# Mutating a nanobody against a DUF4864 protein

A lone cysteine sits on a strand at the binding site of our target, a DUF4864 domain-containing protein from Alphaproteobacteria. Around it, strands and helices present isoleucines, valines and a methionine, interspersed with polar residues. The binder is a nanobody, and every structure and binding outcome below comes from computation rather than measurement.

Target sequence: MQKINSFLKYSLIILFLSFKVEASVLSDKDEGDIINVVKLQLEAFQQDDFETAYSFASPIIKQIFKNADEFKRMVKSGYQAVYRPKSVNFGPVELIDGVPVLIVYLVDPDGIFVTATYTMQKQDNGEWLINGCILNKAVSDEI

Starting nanobody: QVQLVESGGGLVQPGRSLRLSCAASGYDVRYLPIAWYRQAPGKQRELVASIFPGDYTNYADSVKGRFTISRDNGKNTVYLQMNSLKPEDTAVYYCNVFFGLYWGQGTQVTVSS

Computed backbone of the complex, before any changes:
Amino acid sequence: MQKINSFLKYSLIILFLSFKVEASVLSDKDEGDIINVVKLQLEAFQQDDFETAYSFASPIIKQIFKNADEFKRMVKSGYQAVYRPKSVNFGPVELIDGVPVLIVYLVDPDGIFVTATYTMQKQDNGEWLINGCILNKAVSDEI
Amino acid sequence: QVQLVESGGGLVQPGRSLRLSCAASGYDVRYLPIAWYRQAPGKQRELVASIFPGDYTNYADSVKGRFTISRDNGKNTVYLQMNSLKPEDTAVYYCNVFFGLYWGQGTQVTVSS
């Protein structure tokens, strides 16, 4: 009777530990796939291949920009640092509040240092797509 | 990290207007994809309107023709002009970068007689 109760206590402890530890770990494969998706989109921009660049955008981005031509116009008008960077250096893949994020260090066409933060979304089929891109180019009136 | 602060909510009668403000600091609003979201009690947060670099805008079907998103670069601020308000627009409204990681307190909009 006491041996059965002790066995049940050990089982409960294992379940609690499992819930806390495994909630937020990216695999090495996930990190490589995330970097590769962003790298391929940057390469597609270099080739003016907006169909390929658009294919890496997440479903909600495709709902907003209904075709590659609309996506192209937005990228060329607002995202010059990723369209034609003078330099690209991939930084870390991180989980921030459970969201996979890739940091990319860029130099824009004007020679300005820009940090791009990509938010990434894993699809049901295991594919990684780009949910958003935030450029940090400081508000410049402090020179 | 991007810091965005919502303001301009309030209690209004149906058919009236409000303008919400989203003030950005530390980042130039021209290069931010900013969206307005709303969340009514017991419902999931939903996208209402967005503005991308290059002034590309999008609206949820429920607000098209009534709401307008805009940007004032001089004030580093994004606005949501909400006209012809309905009781169904009652929610806490949040601004964020598109799929941003951090949520503020939001601003309450209540449309009621």

Residues are numbered sequentially along each chain, not by an antibody scheme. At the start, the nanobody's CDR1 lies against the target's I134, N136 and K137, CDR2 covers the helical side, and CDR3 touches both helix and strands. Each variant mutates the baseline, meaning the best nanobody so far, and is compared with it.

1. With S50M, binding holds steady in the model. S50 in CDR2 has no lasting contact, whereas methionine reaches the target's I64. The hydrophobic pairing is reasonable but brings no evident gain, so serine stays.

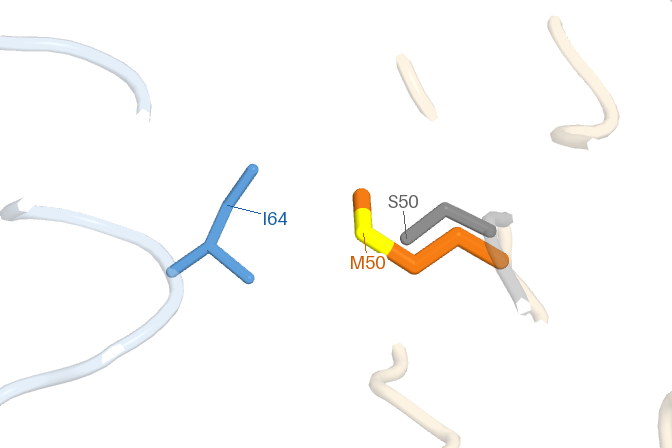
S50M beside target I64, with the old side chain gray, the new one orange and target residues blue. The close-ups each come from a single predicted structure, whose polar contacts are dashed; the discussion ignores those that don't recur across predictions.

2. When G26D is introduced, the predicted complex is about as tight as before. G26 in CDR1 only grazes the target's N136 and V139; aspartate makes no consistent contact, and the binder shifts. This position seems peripheral, and glycine remains.

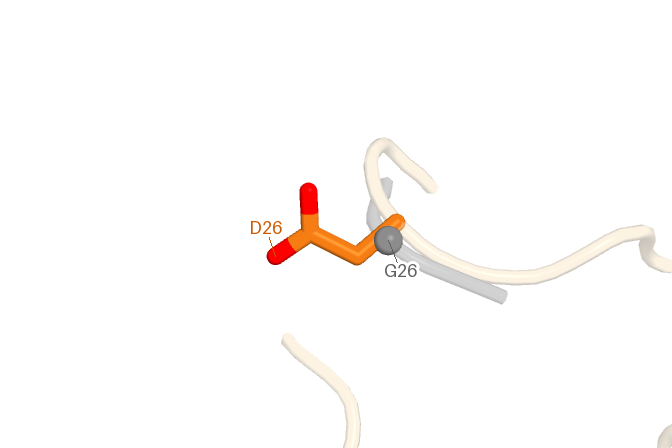
G26D, with the old binder laid onto the new pose and no target residue near enough to draw.

3. The computed affinity of the F98L variant comes out roughly even with the baseline. F98 in CDR3 rests on the target's helical I60, I61 and I64, while leucine keeps only I64. The ring's extra reach appears dispensable, but the baseline is unchanged.

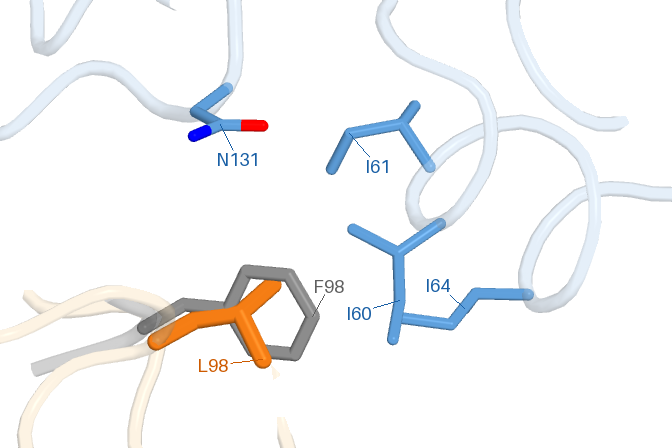
F98L with target I60, I61, I64 and N131.

4. Relative to the baseline, Y31K is predicted to disfavor complex formation. Y31 in CDR1 lies against the target's K137, whereas lysine merely brushes S77 and G78 in a shifted pose. Nanobody Y56 gains a hydrogen bond to target R73, but F52 and F98 lose their respective grips on target I61 and I60. A ring plausibly suits the lysine neighbor better than another positive charge does, and tyrosine stays.

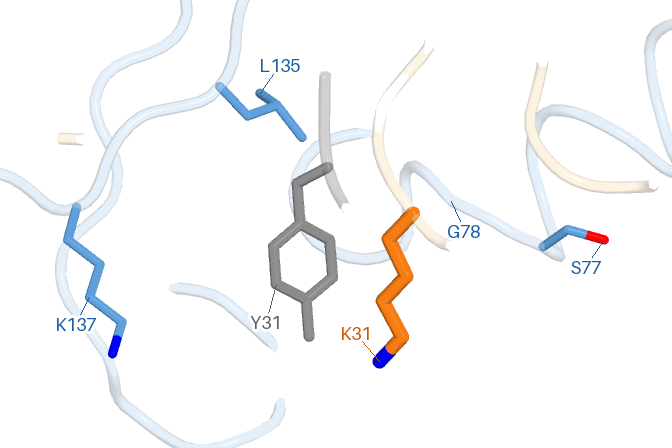
Y31K with target S77, G78, L135 and K137.

5. With P53Y, modelled binding drops sharply. P53 in CDR2 nestles against the target's G78 and Y79, but the tyrosine variant cannot be placed reliably. Proline's compact shape or its restraint on the loop may matter here, and it is retained.

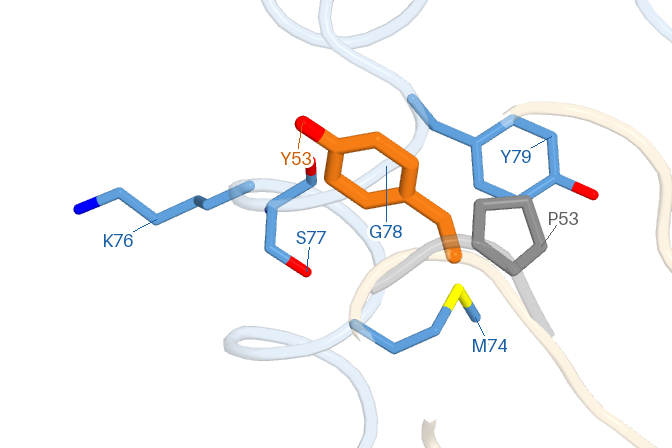
P53Y laid onto the earlier design's pose, with target M74, S77, G78 and Y79.

6. When L32M is introduced, the predicted complex is tighter. L32 in CDR1 lightly touches the target's I134 and L135, and methionine lightly touches only I134. These contacts do not explain the gain, though a flexible side chain might help the loop settle. L32M enters the baseline.

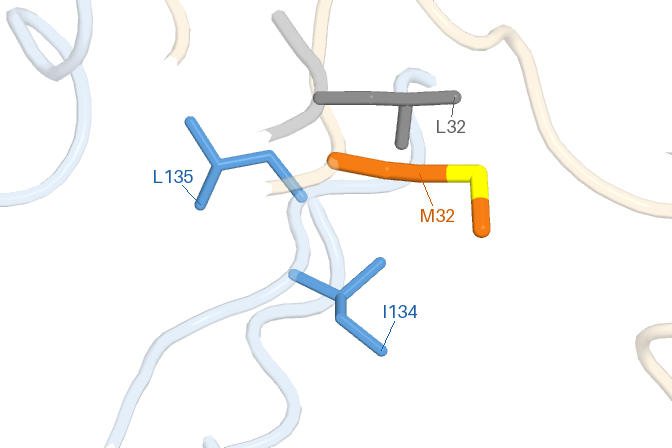
L32M with target I134 and L135.

7. The computed affinity of P53A+Y102D comes out far behind the baseline. The variant removes the proline lying on target G78 and Y79, along with a CDR3 tyrosine that skims target I96 and D97, and it yields no trustworthy pose. Lost proline packing or repulsion between aspartates could contribute, but the effects cannot be separated. Neither mutation is kept.

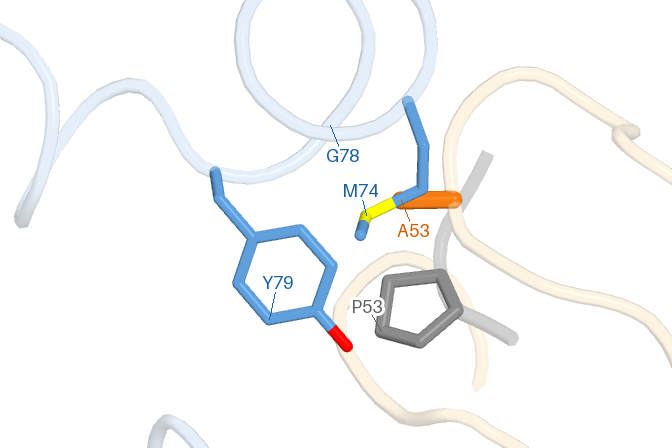
P53A with target M74, G78 and Y79.

8. Relative to the baseline, Y56F seems to leave predicted complex formation unaffected. Both CDR2 rings sit on the target's F65 and M74, and phenylalanine also meets R73 and S77. The hydroxyl looks unnecessary on this greasy patch. The baseline does not change.

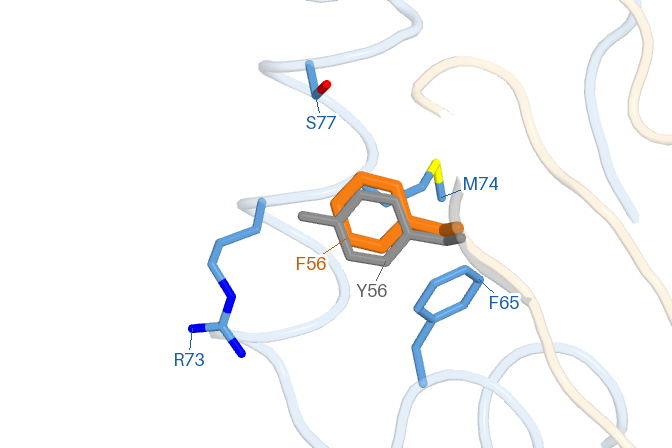
Y56F with target F65, R73, M74 and S77.

9. With Y31P+Y102N, binding falls steeply in the model. In the baseline, Y31 lies against target L135 and K137 and forms a backbone-to-backbone hydrogen bond with L135. Proline, which has no backbone NH to donate, only grazes target G78, while N102 loses the light touch on target I96 and D97. The binder moves, and its Y27, F99 and L101 also lose packing. Disrupted backbone pairing is a plausible cause, though neither mutation is isolated. Both are discarded.

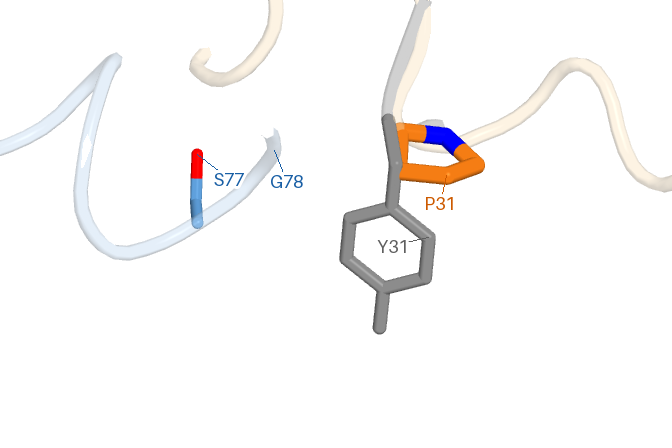
Y31P near target S77 and G78, with the old binder laid onto the new pose.

10. When Y56F+N58Y is introduced, the modelled complex is tighter. Position 56 stays on the target's F65 and M74. Y58, also in CDR2, preserves asparagine's contact with target I64 and adds a hydrogen bond to Q63, pairing a ring for the isoleucine with a polar tip for the glutamine. Since Y56F alone makes little difference, N58Y probably supplies the gain. Both join the baseline.

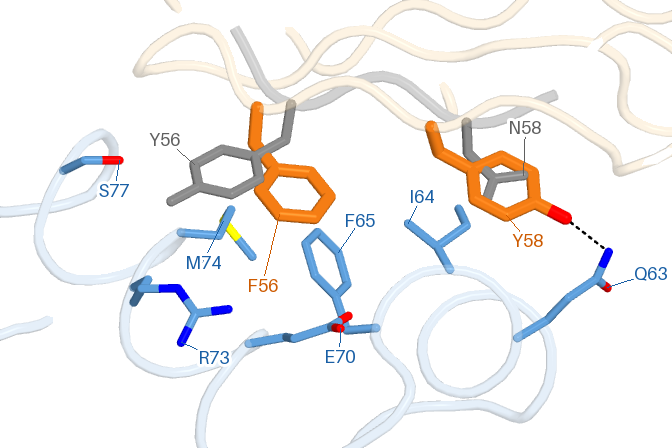
Y56F+N58Y with target Q63, I64, F65 and M74.

11. The predicted affinity of D55G comes out about level with the baseline. Neither residue at this CDR2 position holds a contact. Elsewhere, nanobody F98 trades target I64 for T119, G132 and C133, with no apparent net benefit. Aspartate remains.

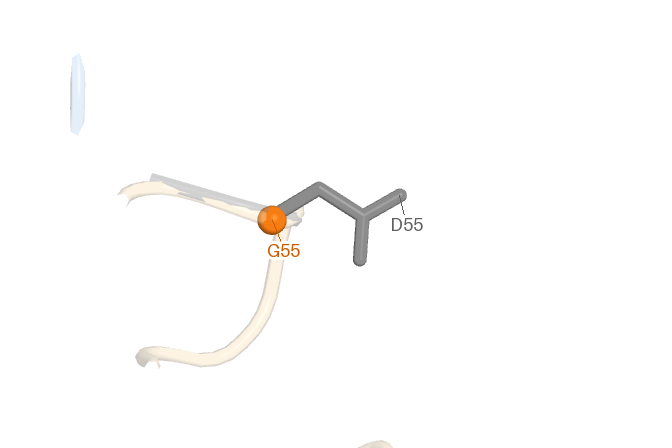
D55G, with no target residue close enough to draw.

12. Relative to the baseline, S50H+G54N is expected to disfavor complex formation. Both CDR2 positions go from glancing contact to firmer engagement: H50 presses on target I64, while N54 meets target M74 and hydrogen bonds to S77. However, the pose shifts. Although CDR3 gains contacts, nanobody Y27 leaves target I134, and Y31 loses its packing and backbone bond with target L135. The added bulk may pull CDR1 off the strand, and the pair is dropped.

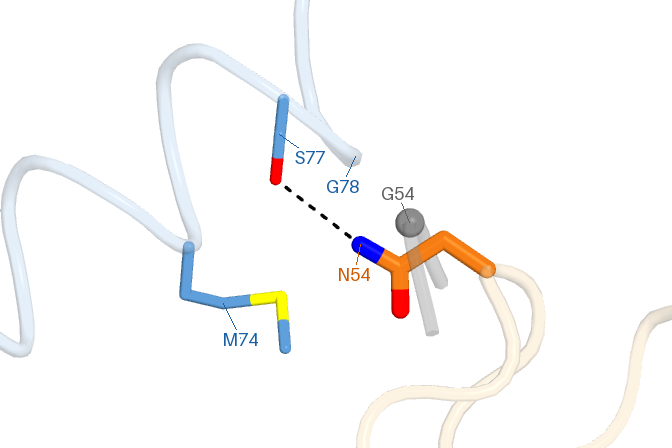
G54N with target M74, S77 and G78.

13. With Y31R+S50L, computed binding drops a long way. Arginine preserves the backbone bond to target L135 and the packing on L135 and K137, and leucine, like serine, hardly reaches target I64. Elsewhere, nanobody P33 loses target C133, and framework L47 loses target I60 and I64. Those losses, or a positive charge beside K137, may be responsible, but neither mutation can be singled out. The baseline stands.

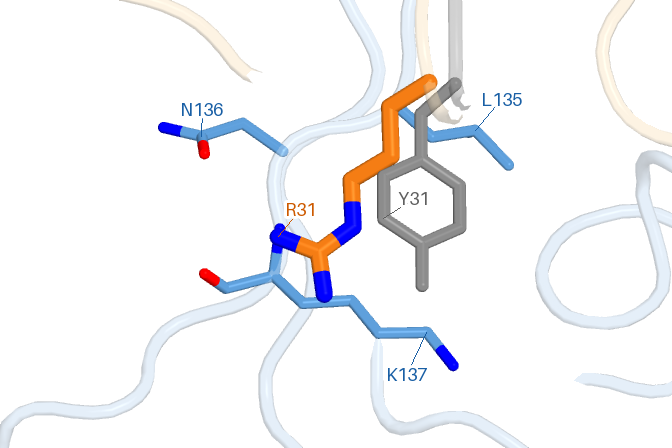
Y31R with target L135, N136 and K137.

14. When F98M is introduced, the predicted complex is much the same. Phenylalanine contacts target I61 and I64, methionine keeps only I64, and nanobody P33 slips off target I134. As with leucine, a different sizable hydrophobe seems tolerated without helping, so it is not adopted.

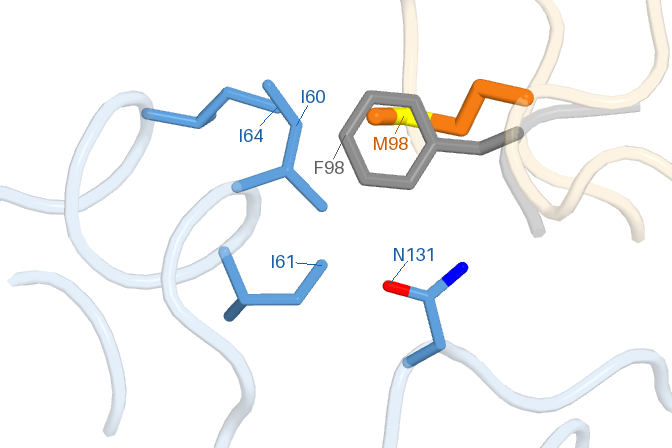
F98M with target I60, I61, I64 and N131.

15. The modelled affinity of F52N comes out far behind the baseline. F52 in CDR2 spans the target's I61, I64, F65 and M74. Asparagine retains only F65, and nanobody Y31 also loses target K137. A small polar side chain likely leaves this hydrophobic cluster poorly covered, and phenylalanine stays.

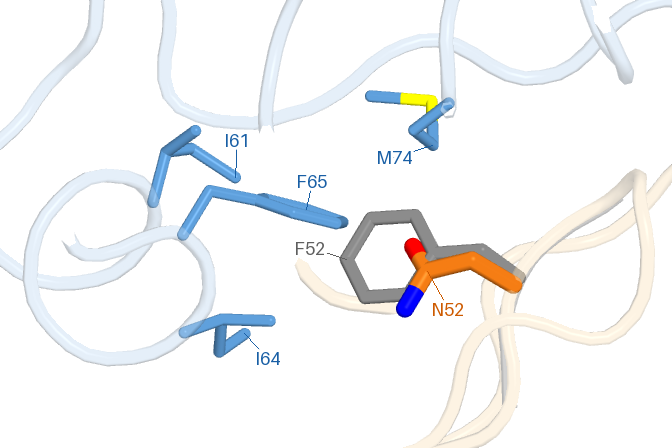
F52N with target I61, I64, F65 and M74.

16. Relative to the baseline, F98G is predicted to favor complex formation. Glycine gives up the packing on target I61 and I64 but makes a backbone hydrogen bond to target T119. Neighboring F99 takes over I64 and gains a backbone bond to target N131. Removing the side chain may let CDR3 settle against the strands in a way that phenylalanine, leucine and methionine do not. F98G is carried forward.

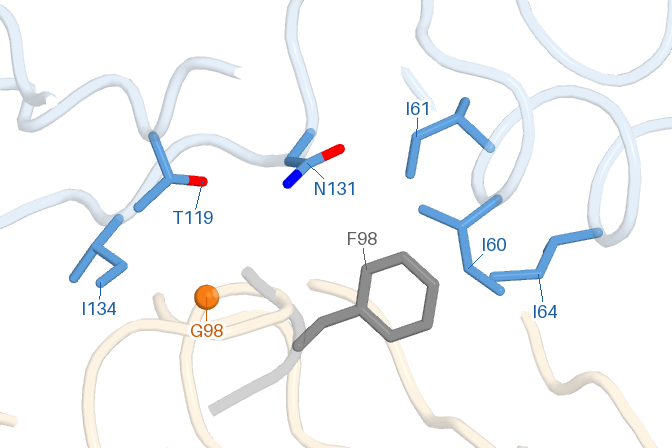
F98G with target I61, I64, T119 and N131.

17. With F56L, binding holds roughly steady in the model. Phenylalanine lies on target F65 and M74, while leucine lies on R73 and M74. Covering the methionine apparently does not require a ring. The baseline keeps F56.

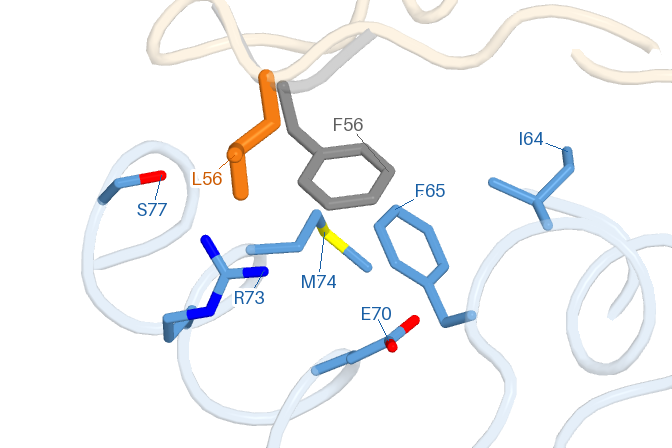
F56L with target F65, R73 and M74.

The best design overall is L32M+Y56F+N58Y+F98G. It is predicted to bind far better than the starting nanobody, and its interface is modelled with confidence.

Final nanobody: QVQLVESGGGLVQPGRSLRLSCAASGYDVRYMPIAWYRQAPGKQRELVASIFPGDFTYYADSVKGRFTISRDNGKNTVYLQMNSLKPEDTAVYYCNVGFGLYWGQGTQVTVSS

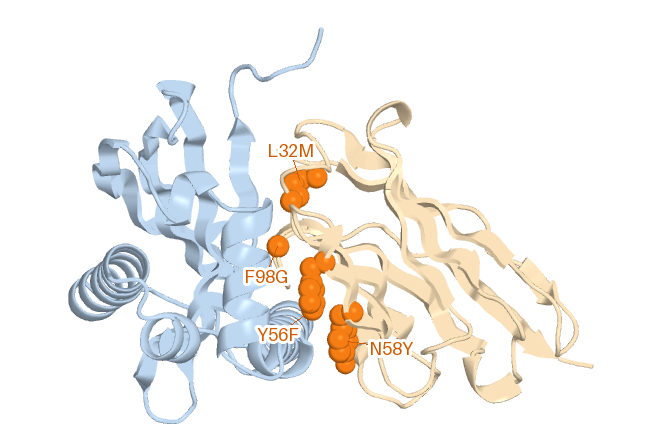
The final complex, with the target pale blue, the binder pale orange and side chains that differ from the start as orange spheres.

On the target's helical side, the predictions favor hydrophobic coverage of I60, I61, I64, F65 and M74, supplied chiefly by nanobody F52 and F99, with help from L47. They also favor the nanobody's proline at 53 against target G78 and Y79, and its tyrosine at 58 reaching target Q63. Position 56 accepts tyrosine, phenylalanine or leucine.

Along the strands, the models prefer close backbone contact: nanobody Y31 bonds to target L135, G98 to T119 and F99 to N131. Around these bonds, the nanobody's Y27, M32, P33 and V97 cover target I134, and its L101 covers target I96, V99 and V101.

The predictions argue against a small polar residue at nanobody position 52, replacing P53 or Y31, and adding bulk at 50 and 54 together. At 98, they favor glycine over a large hydrophobic side chain, probably because it lets the loop's backbone reach the target.